Edits to a nanobody against a SnoaL-like domain protein

The target is a SnoaL-like domain protein from Comamonadaceae.

Target sequence: MSDSPHSGLSDAQAAAVQAACASVVARYCHCADAREHAAFAELFAPDGVWTRPGMAMRGRDEIRRFMDARPTDHVTRHVCGSIHVEVIDQGHARGLSYTTVYRDPAYGGTGPAKLVQPQMVVDYRDEFVRIDGRWHIGARHTTVVFSDQA

Starting nanobody sequence, numbered sequentially rather than by an antibody scheme: EVQLVESGGGLVQAGDSLRLSCTASGRTSDIPVTAWFRQAPGKEREFVSVISWFVGYTDYADSVRGRFSISADSAKNTVYLQMNSLKPEDTAVYYCAVARVLRISEAGRPGAYDHWGQGTQVTVSS

Predicted structure:
């Protein structure tokens, strides 16, 4: 059908998709760390799937419920990097990224949180979907590669 | 291969507290989800509480929320159910059950769990 490497997208269009999907990955980290859980859930498609060890969530309501259950006295930073985005077509892309998570589980509420070794390093395997002109996570599969609990 | 042993049940008065334990043995390293169910005479098993300890997620049935709390000690392969302000309607056999993965909306479904304990009786007199 199309002999374009990006299924009918120009190189510039493909680069824009890669940037938009990478922005979703970064916004996930910011929303999680800022406890913006409604905005976090909206990063997923309405029927989006998120799997991680011991948990599976389908749809924004389940994702929001999971995020709302997080302890309020923890401080986290999700530091994302090594973001690779493969563009499939105008409405679909795949992602692979690494995220290092720092956490202070006993933060008292003032000043800098305690610097400790990372809680974990995870791989995210993402399927992105475009809905109404915006890119969302259709599926996120989380693998814990390093854990302070290992 | 996984074996679950509940303990801590007994006869108590209304308003008392009781702590149940569910200890797992066998191949337990990949089983981070533990739930409590209870079954009163003549009724179906009903969901009480669940924990996915690796991610720190907990949930409760509305009938026990605020009175019961679930916690885990992963070093001992043990999950606890602390039951405060007990009522006669809490009388039941309490079962623990485990799963490898929790689907949040499936927590109340007995079929979501792979292994079950034998149960421990809790009786609350008025």
């Amino acid at each position: 059908m199309s002999d374009s490497p990006h299924s009918g997208l120009s190189d510039a269009q493909a680069a824009a998709v890669q940037a938009a999907c990478a922005s979703v990955v970064a916004r996930y980290c910011h929303c999680a760390d800022a406890r913006e859980h409604a905005a976090f859930a909206e990063l997923f498609a309405p029927d989006g799937v998120w799997t991680r060890p011991g948990m599976a969530m389908r749809g924004r309501d389940e994702i929001r419920r999971f995020m709302d259950a997080r302890p309020t006295d923890h401080v986290t930073r999700h530091v994302c990097g090594s973001i690779h985005v493969e563009v499939i077509d105008q409405g679909h892309a795949r992602g692979l990224s690494y995220t290092t998570v720092y956490r202070d589980p006993a933060y008292g509420g003032t000043g800098p949180a305690k610097l400790v070794q990372p809680q974990m390093v995870v791989d995210y395997r993402d399927e992105f979907v475009r809905i109404d002109g915006r890119w969302h996570i259709g599926a996120r599969h989380t693998t814990v590669v390093f854990s302070d609990q290992a | 291969e996984v074996q679950l042993v509940e303990s801590g049940g007994g006869l108590v008065q209304a308003g008392d507290s009781l702590r149940l334990s569910c200890t797992a043995s066998g191949r337990t390293s990949d089983i981070p989800v533990t739930a409590w169910f209870r079954q009163a005479p003549g009724k179906e098993r009903e969901f009480v509480s669940v924990i996915s300890w690796f991610v720190g997620y907990t949930d409760y049935a509305d009938s026990v929320r605020g009175r019961f709390s679930i916690s885990a000690d992963s070093a001992k392969n043990t999950v606890y159910l602390q039951m405060n302000s007990l009522k006669p309607e809490d009388t039941a056999v309490y079962y623990c059950a485990v799963a490898r993965v929790l689907r949040i909306s499936e927590a109340g479904r007995p079929g979501a769990y792979d292994h079950w304990g034998q149960g421990t009786q809790v009786t609350v007199s008025s």

All structures and outcomes described here are computed predictions that have not been verified by measurement.

The first candidate combines Tyr57Leu in CDR2 with Arg103Tyr in CDR3, and the pair is predicted to be severely damaging. In the parent, here the starting design, binder Tyr57 rests against target Met55, Phe66 and Ala69, while binder Arg103 lies on target Ala56, near the like-charged Arg58. The model cannot place the candidate reliably. Losing an aromatic ring from a hydrophobic patch is a plausible cause, but the effects of the two edits cannot be separated. Neither is kept.

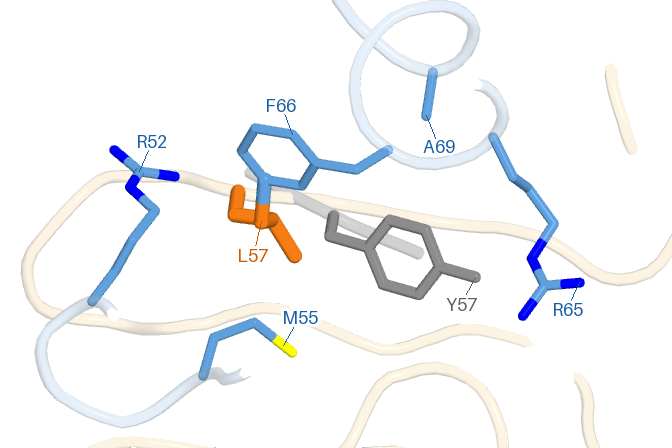
Tyr57Leu beside target Met55, Phe66 and Ala69, with the old side chain in gray, the new one in orange and target residues in blue. In every panel, a dashed line is a polar contact in that particular model; a bond that most other predictions lack is treated as absent in the text.

With Ser105Tyr in CDR3, predicted affinity is much lower. The parent's serine forms a hydrogen bond with Glu62, on a target helix, whereas the candidate has no dependable binding pose. Tyrosine also carries a hydroxyl, but at the end of a bulky ring that probably cannot fit where serine does. Ser105 stays.

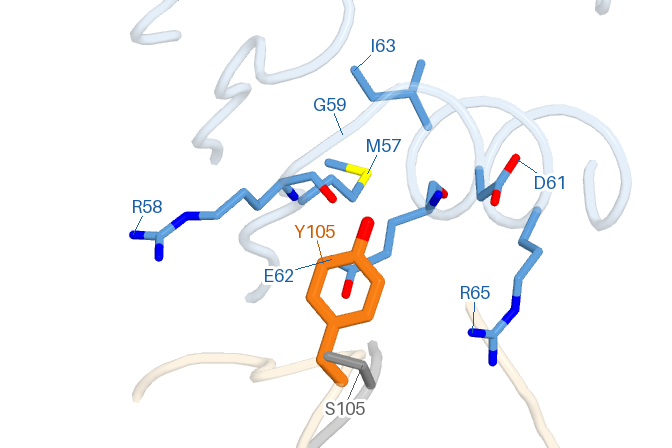
Ser105Tyr superimposed on the parent complex, near target Met57, Arg58, Glu62 and Arg65.

Leu102Met, also in CDR3, makes the modelled interface deteriorate. Either residue lies against target Met55 and forms backbone hydrogen bonds with target Gly54 and Ala56, so the differences arise elsewhere. Binder Arg103 gains a salt bridge to target Glu62, and binder Ile104 a backbone bond to target Ala56. However, binder Val55 and Val101 lose contact with target Met55, and binder Ser52 loses its hydrogen bond to the target Gly54 backbone. Branched leucine may support the surrounding packing better than flexible methionine, and it is retained.

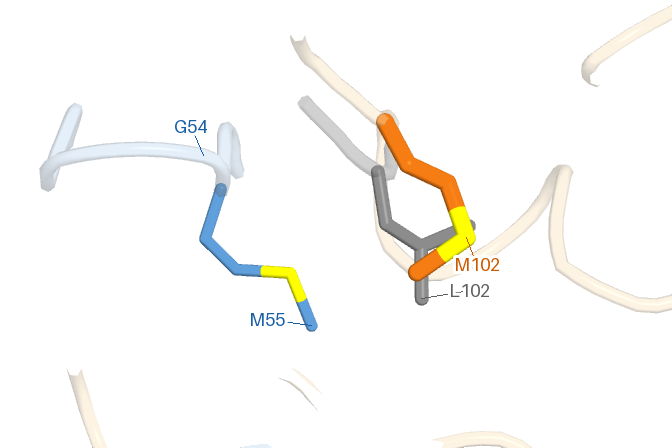
Leu102Met beside target Gly54 and Met55.

Gly56Asp in CDR2 is predicted to be advantageous. Glycine makes no lasting contact with the target, whereas aspartate forms a salt bridge with target Arg103. The binder's own Arg103 pairs with target Glu62, binder Ile104 gains the backbone bond to target Ala56, and binder Pro32 meets target Gly54. Binder Ser52 loses its hydrogen bond, and binder Val101 its contact with target Met55. Several of these shifts also accompany Leu102Met, so the new charge pair at position 56 is the likelier source of the gain. This candidate becomes the parent.

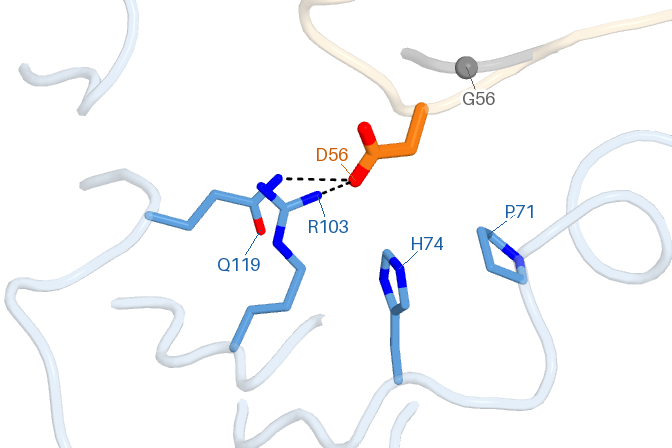
Gly56Asp with target Pro71, His74, Arg103 and Gln119.

Predicted affinity is higher again with Pro32Leu in CDR1. Proline touches only Gly54 of the target, while leucine covers both Pro53 and Gly54, and binder Val101 now packs against target Gly54 and Met55. Because glycine has no side chain, this target loop offers a surface that a nonpolar group can approach closely, and leucine appears to have the reach to use it. The edit is carried forward alongside Asp56.

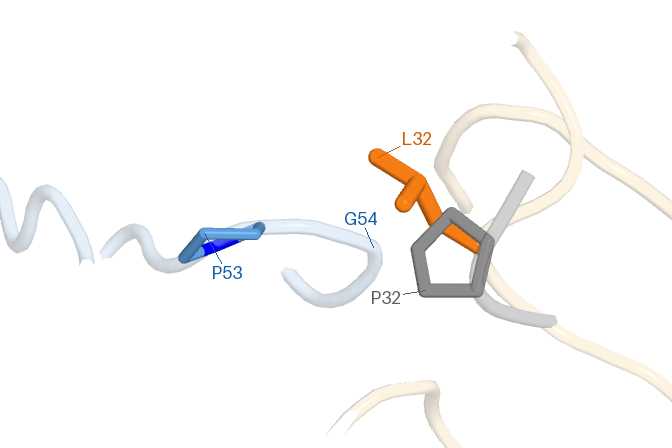
Pro32Leu at the target loop residues Pro53 and Gly54.

The CDR3 edit Ile104Phe is predicted to be damaging. Isoleucine sits between a target strand and helix, contacting Met55, Met57, Glu62, Arg65 and Phe66, with its backbone bonded to Ala56. Phenylalanine keeps all of these partners. Elsewhere, binder Asp56 gains packing against target Arg103, and binder Arg103 loses packing against target Glu62. These small changes do not clearly explain the result, although a rigid ring may fit the site less comfortably than a branched aliphatic chain. The parent is unchanged.

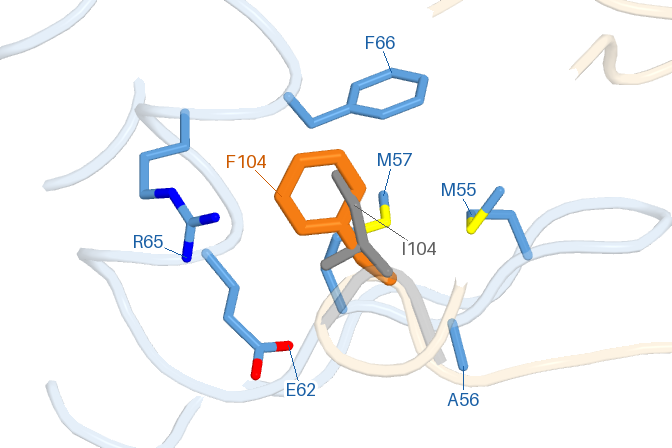
Ile104Phe among target Met55, Ala56, Met57, Glu62, Arg65 and Phe66.

The modelled interface deteriorates sharply with Leu32Val. Leucine's contacts with target Pro53 and Gly54 give way to a complex that cannot be modelled with confidence. Shorter reach is an incomplete explanation, since earlier designs dock with the small proline here. Valine branches close to the backbone and may also alter the shape of CDR1. Leu32 remains.

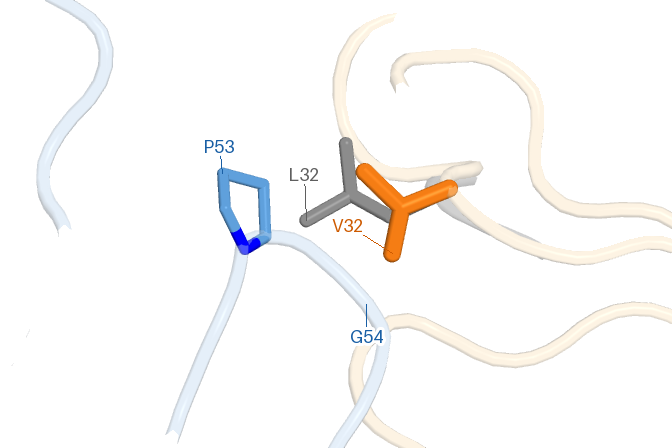
Leu32Val next to target Pro53 and Gly54.

Combining the reversion Leu32Pro with Ser52Asp in CDR2 gives lower predicted affinity. Binder position 32 gives up target Pro53 and keeps only Gly54, and binder Val101 loses target Gly54 and Met55, undoing the contacts that came with leucine. Binder Ser52 only grazes target Arg52 in the parent, and the aspartate lies against target Met55 without forming a salt bridge to that arginine. Binder Asp56 also picks up target His74. The reversion could account for the decline, so the effect of Asp52 itself is unresolved. Both edits are dropped.

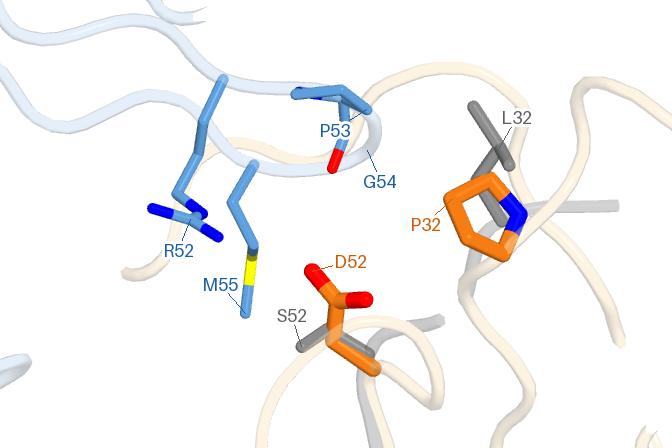
Leu32Pro and Ser52Asp with target Arg52, Pro53, Gly54 and Met55.

Leu102Tyr together with Ile104Phe is predicted to be highly damaging. In the parent, these CDR3 residues bond to the target backbone at Gly54 and Ala56, and Ile104 fills the site between strand and helix. No reliable pose emerges for the candidate. Phe104 alone is less harmful in the same parent, which suggests that Tyr102 adds to the damage, by itself or in combination. Two rings may crowd a segment that must lie close to the target backbone. Leu102 and Ile104 are kept.

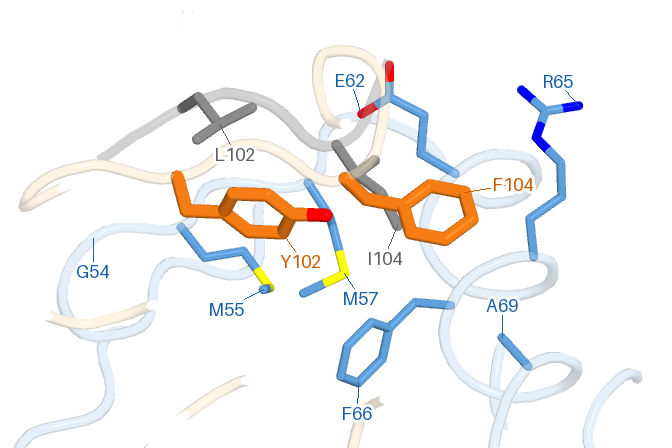
Leu102Tyr and Ile104Phe near target Gly54, Met55, Met57, Glu62, Arg65 and Phe66.

When Asp56Trp in CDR2 is paired with Val101Met in CDR3, the modelled interface improves. In the current parent, binder Asp56 forms its salt bridge with target Arg52. Tryptophan gives this up and only brushes target Arg103 and Gln119, while binder Met101 contacts target Gly54 and Met55 as valine does. The contacts offer no clear reason for the gain. Methionine may fit the surface more closely, or tryptophan may influence the shape of CDR2, but neither edit can be credited alone. Both join Leu32 in the new parent.

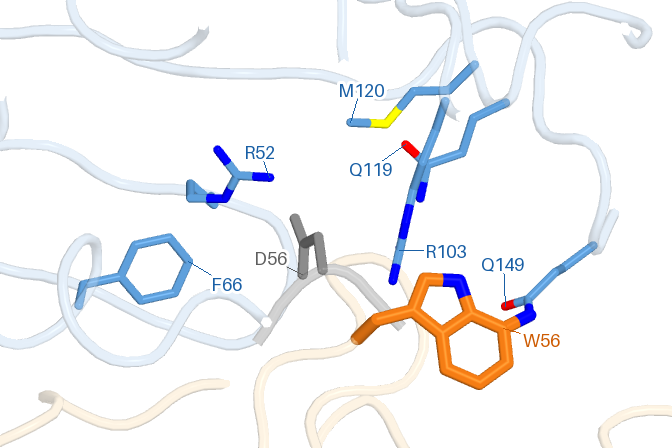
Asp56Trp with target Arg52, Phe66, Arg103, Gln119 and Met120.

Tyr57Ile lowers predicted affinity substantially. Binder Tyr57 lies on target Met55, Phe66 and Ala69, but the candidate docks differently, with isoleucine against target Val49 and Thr51. Hydrophobic character alone therefore seems insufficient here, and the original patch probably needs the breadth of a flat ring. That reading also fits the earlier candidate containing Leu57. The edit is not adopted.

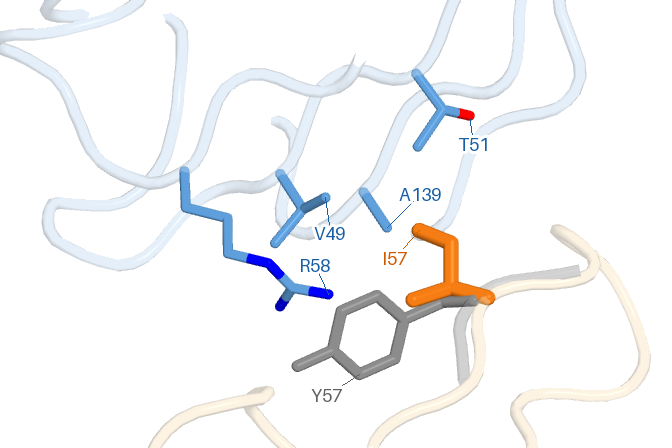
Tyr57Ile with the two binders superimposed, showing target Val49, Thr51, Arg58 and Ala139.

At the same position, Tyr57Phe is predicted to be tolerated, with essentially no change in affinity. Phenylalanine preserves the contacts with target Met55, Phe66 and Ala69, and the backbone of binder Ile104 gains a hydrogen bond to target Arg65. Taken with the isoleucine result, this suggests that the ring matters and the hydroxyl is dispensable. With no clear gain, the parent keeps tyrosine.

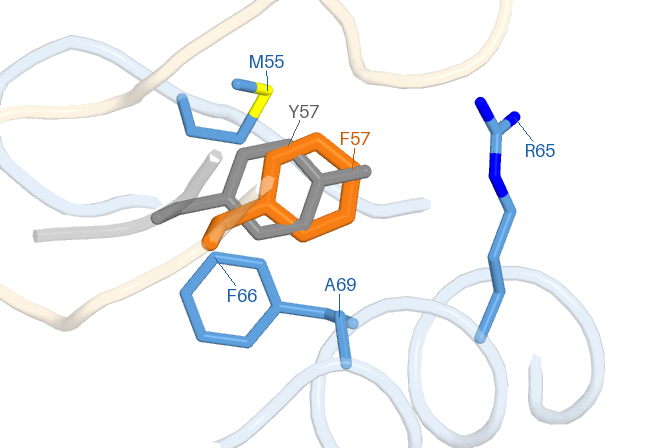
Tyr57Phe beside target Met55, Arg65, Phe66 and Ala69.

Val33Thr in CDR1 is predicted to be strongly damaging. Valine packs against target Gly54, whereas threonine has no persistent target contact and the nanobody adopts another pose. The two side chains are nearly the same shape, so the likely cause is polarity: a hydroxyl replaces a methyl group where it may be buried without a hydrogen-bonding partner. Val33 is retained.

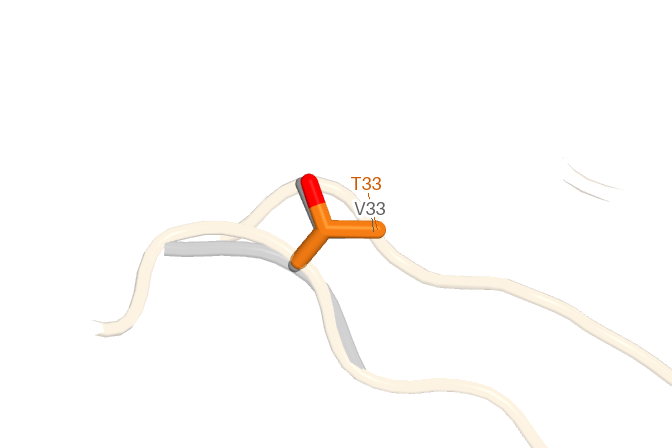
Val33Thr with the two binders superimposed and no target residue near enough to be drawn.

Predicted affinity is far lower with Trp56Gln. The parent's tryptophan makes only glancing contact with target Arg103 and Gln119, yet the candidate binds in a different arrangement, with glutamine touching and hydrogen bonding to target His141. Tryptophan thus appears to matter more in this parent than its contacts explain. A large ring is not a general requirement, since glycine and aspartate both support the original pose in earlier designs. Trp56 stays.

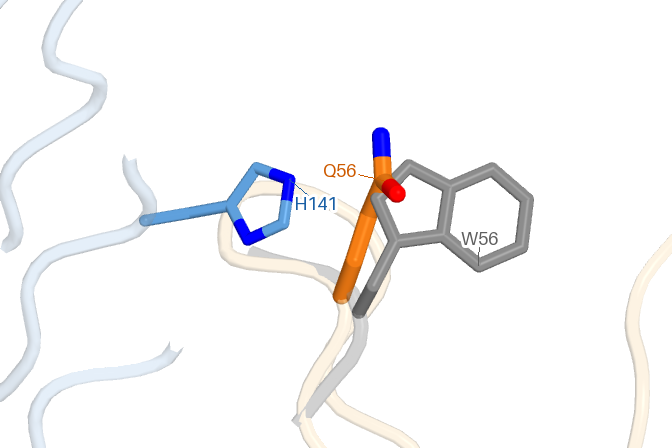
Trp56Gln with the two binders superimposed, showing target His141.

Ser105Asp causes the modelled interface to deteriorate greatly. Serine's hydrogen bond to target Glu62 is lost and the pose changes, leaving aspartate against the like-charged target Asp47, to which its backbone forms a hydrogen bond. In the original pose, aspartate would face the negative charge of Glu62, and repulsion probably disfavors that arrangement. With the tyrosine result, this points to a need for a small, neutral hydrogen-bond donor. The parent is unchanged.

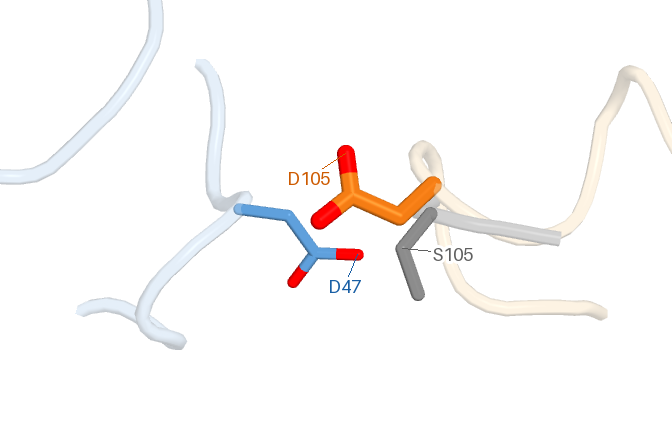
Ser105Asp with the two binders superimposed, showing target Asp47.

The best design overall is the candidate that introduces Trp56 and Met101. It differs from the start by Pro32Leu, Gly56Trp and Val101Met, has a confidently modelled interface, and has much higher predicted affinity.

Final nanobody sequence: EVQLVESGGGLVQAGDSLRLSCTASGRTSDILVTAWFRQAPGKEREFVSVISWFVWYTDYADSVRGRFSISADSAKNTVYLQMNSLKPEDTAVYYCAVARMLRISEAGRPGAYDHWGQGTQVTVSS

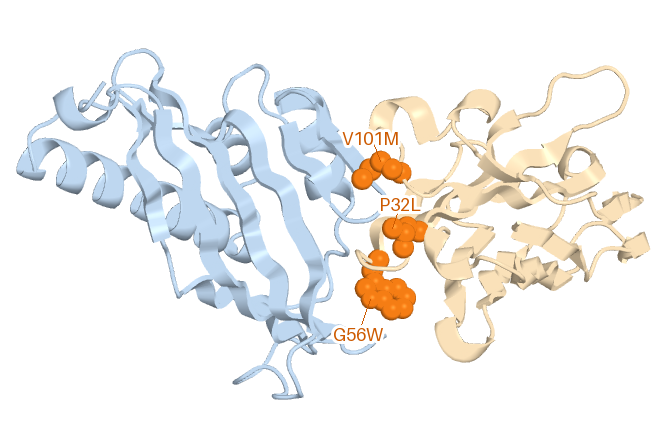
The final complex, with the target in pale blue, the binder in pale orange and side chains that differ from the start as orange spheres.

Against this target, the predictions favor a binder that covers the Pro53 and Gly54 loop, the adjoining strand from Met55 to Met57, and the helix face from Glu62 to Ala69. Binder Leu32, Val33 and Met101 supply nonpolar cover for the loop. Binder Leu102 and Ile104 combine backbone hydrogen bonds with aliphatic packing around target Met55, and position 57 needs an aromatic ring, tyrosine or phenylalanine, over target Met55, Phe66 and Ala69. Small, neutral binder Ser105 suits target Glu62. Salt bridges from binder Arg103 to target Glu62 and from binder Asp59 to target Arg65 complete the polar contacts, although neither is tested in isolation. Tryptophan at binder position 56 is favored in combination with Met101, for reasons that remain unclear.

The predictions argue against valine or a return to proline at binder position 32, a polar group at 33, glutamine in place of Trp56, and an aliphatic side chain at 57. They also disfavor methionine at 102, added aromatic bulk at 104 and probably 102, and either a large or a negatively charged residue at 105.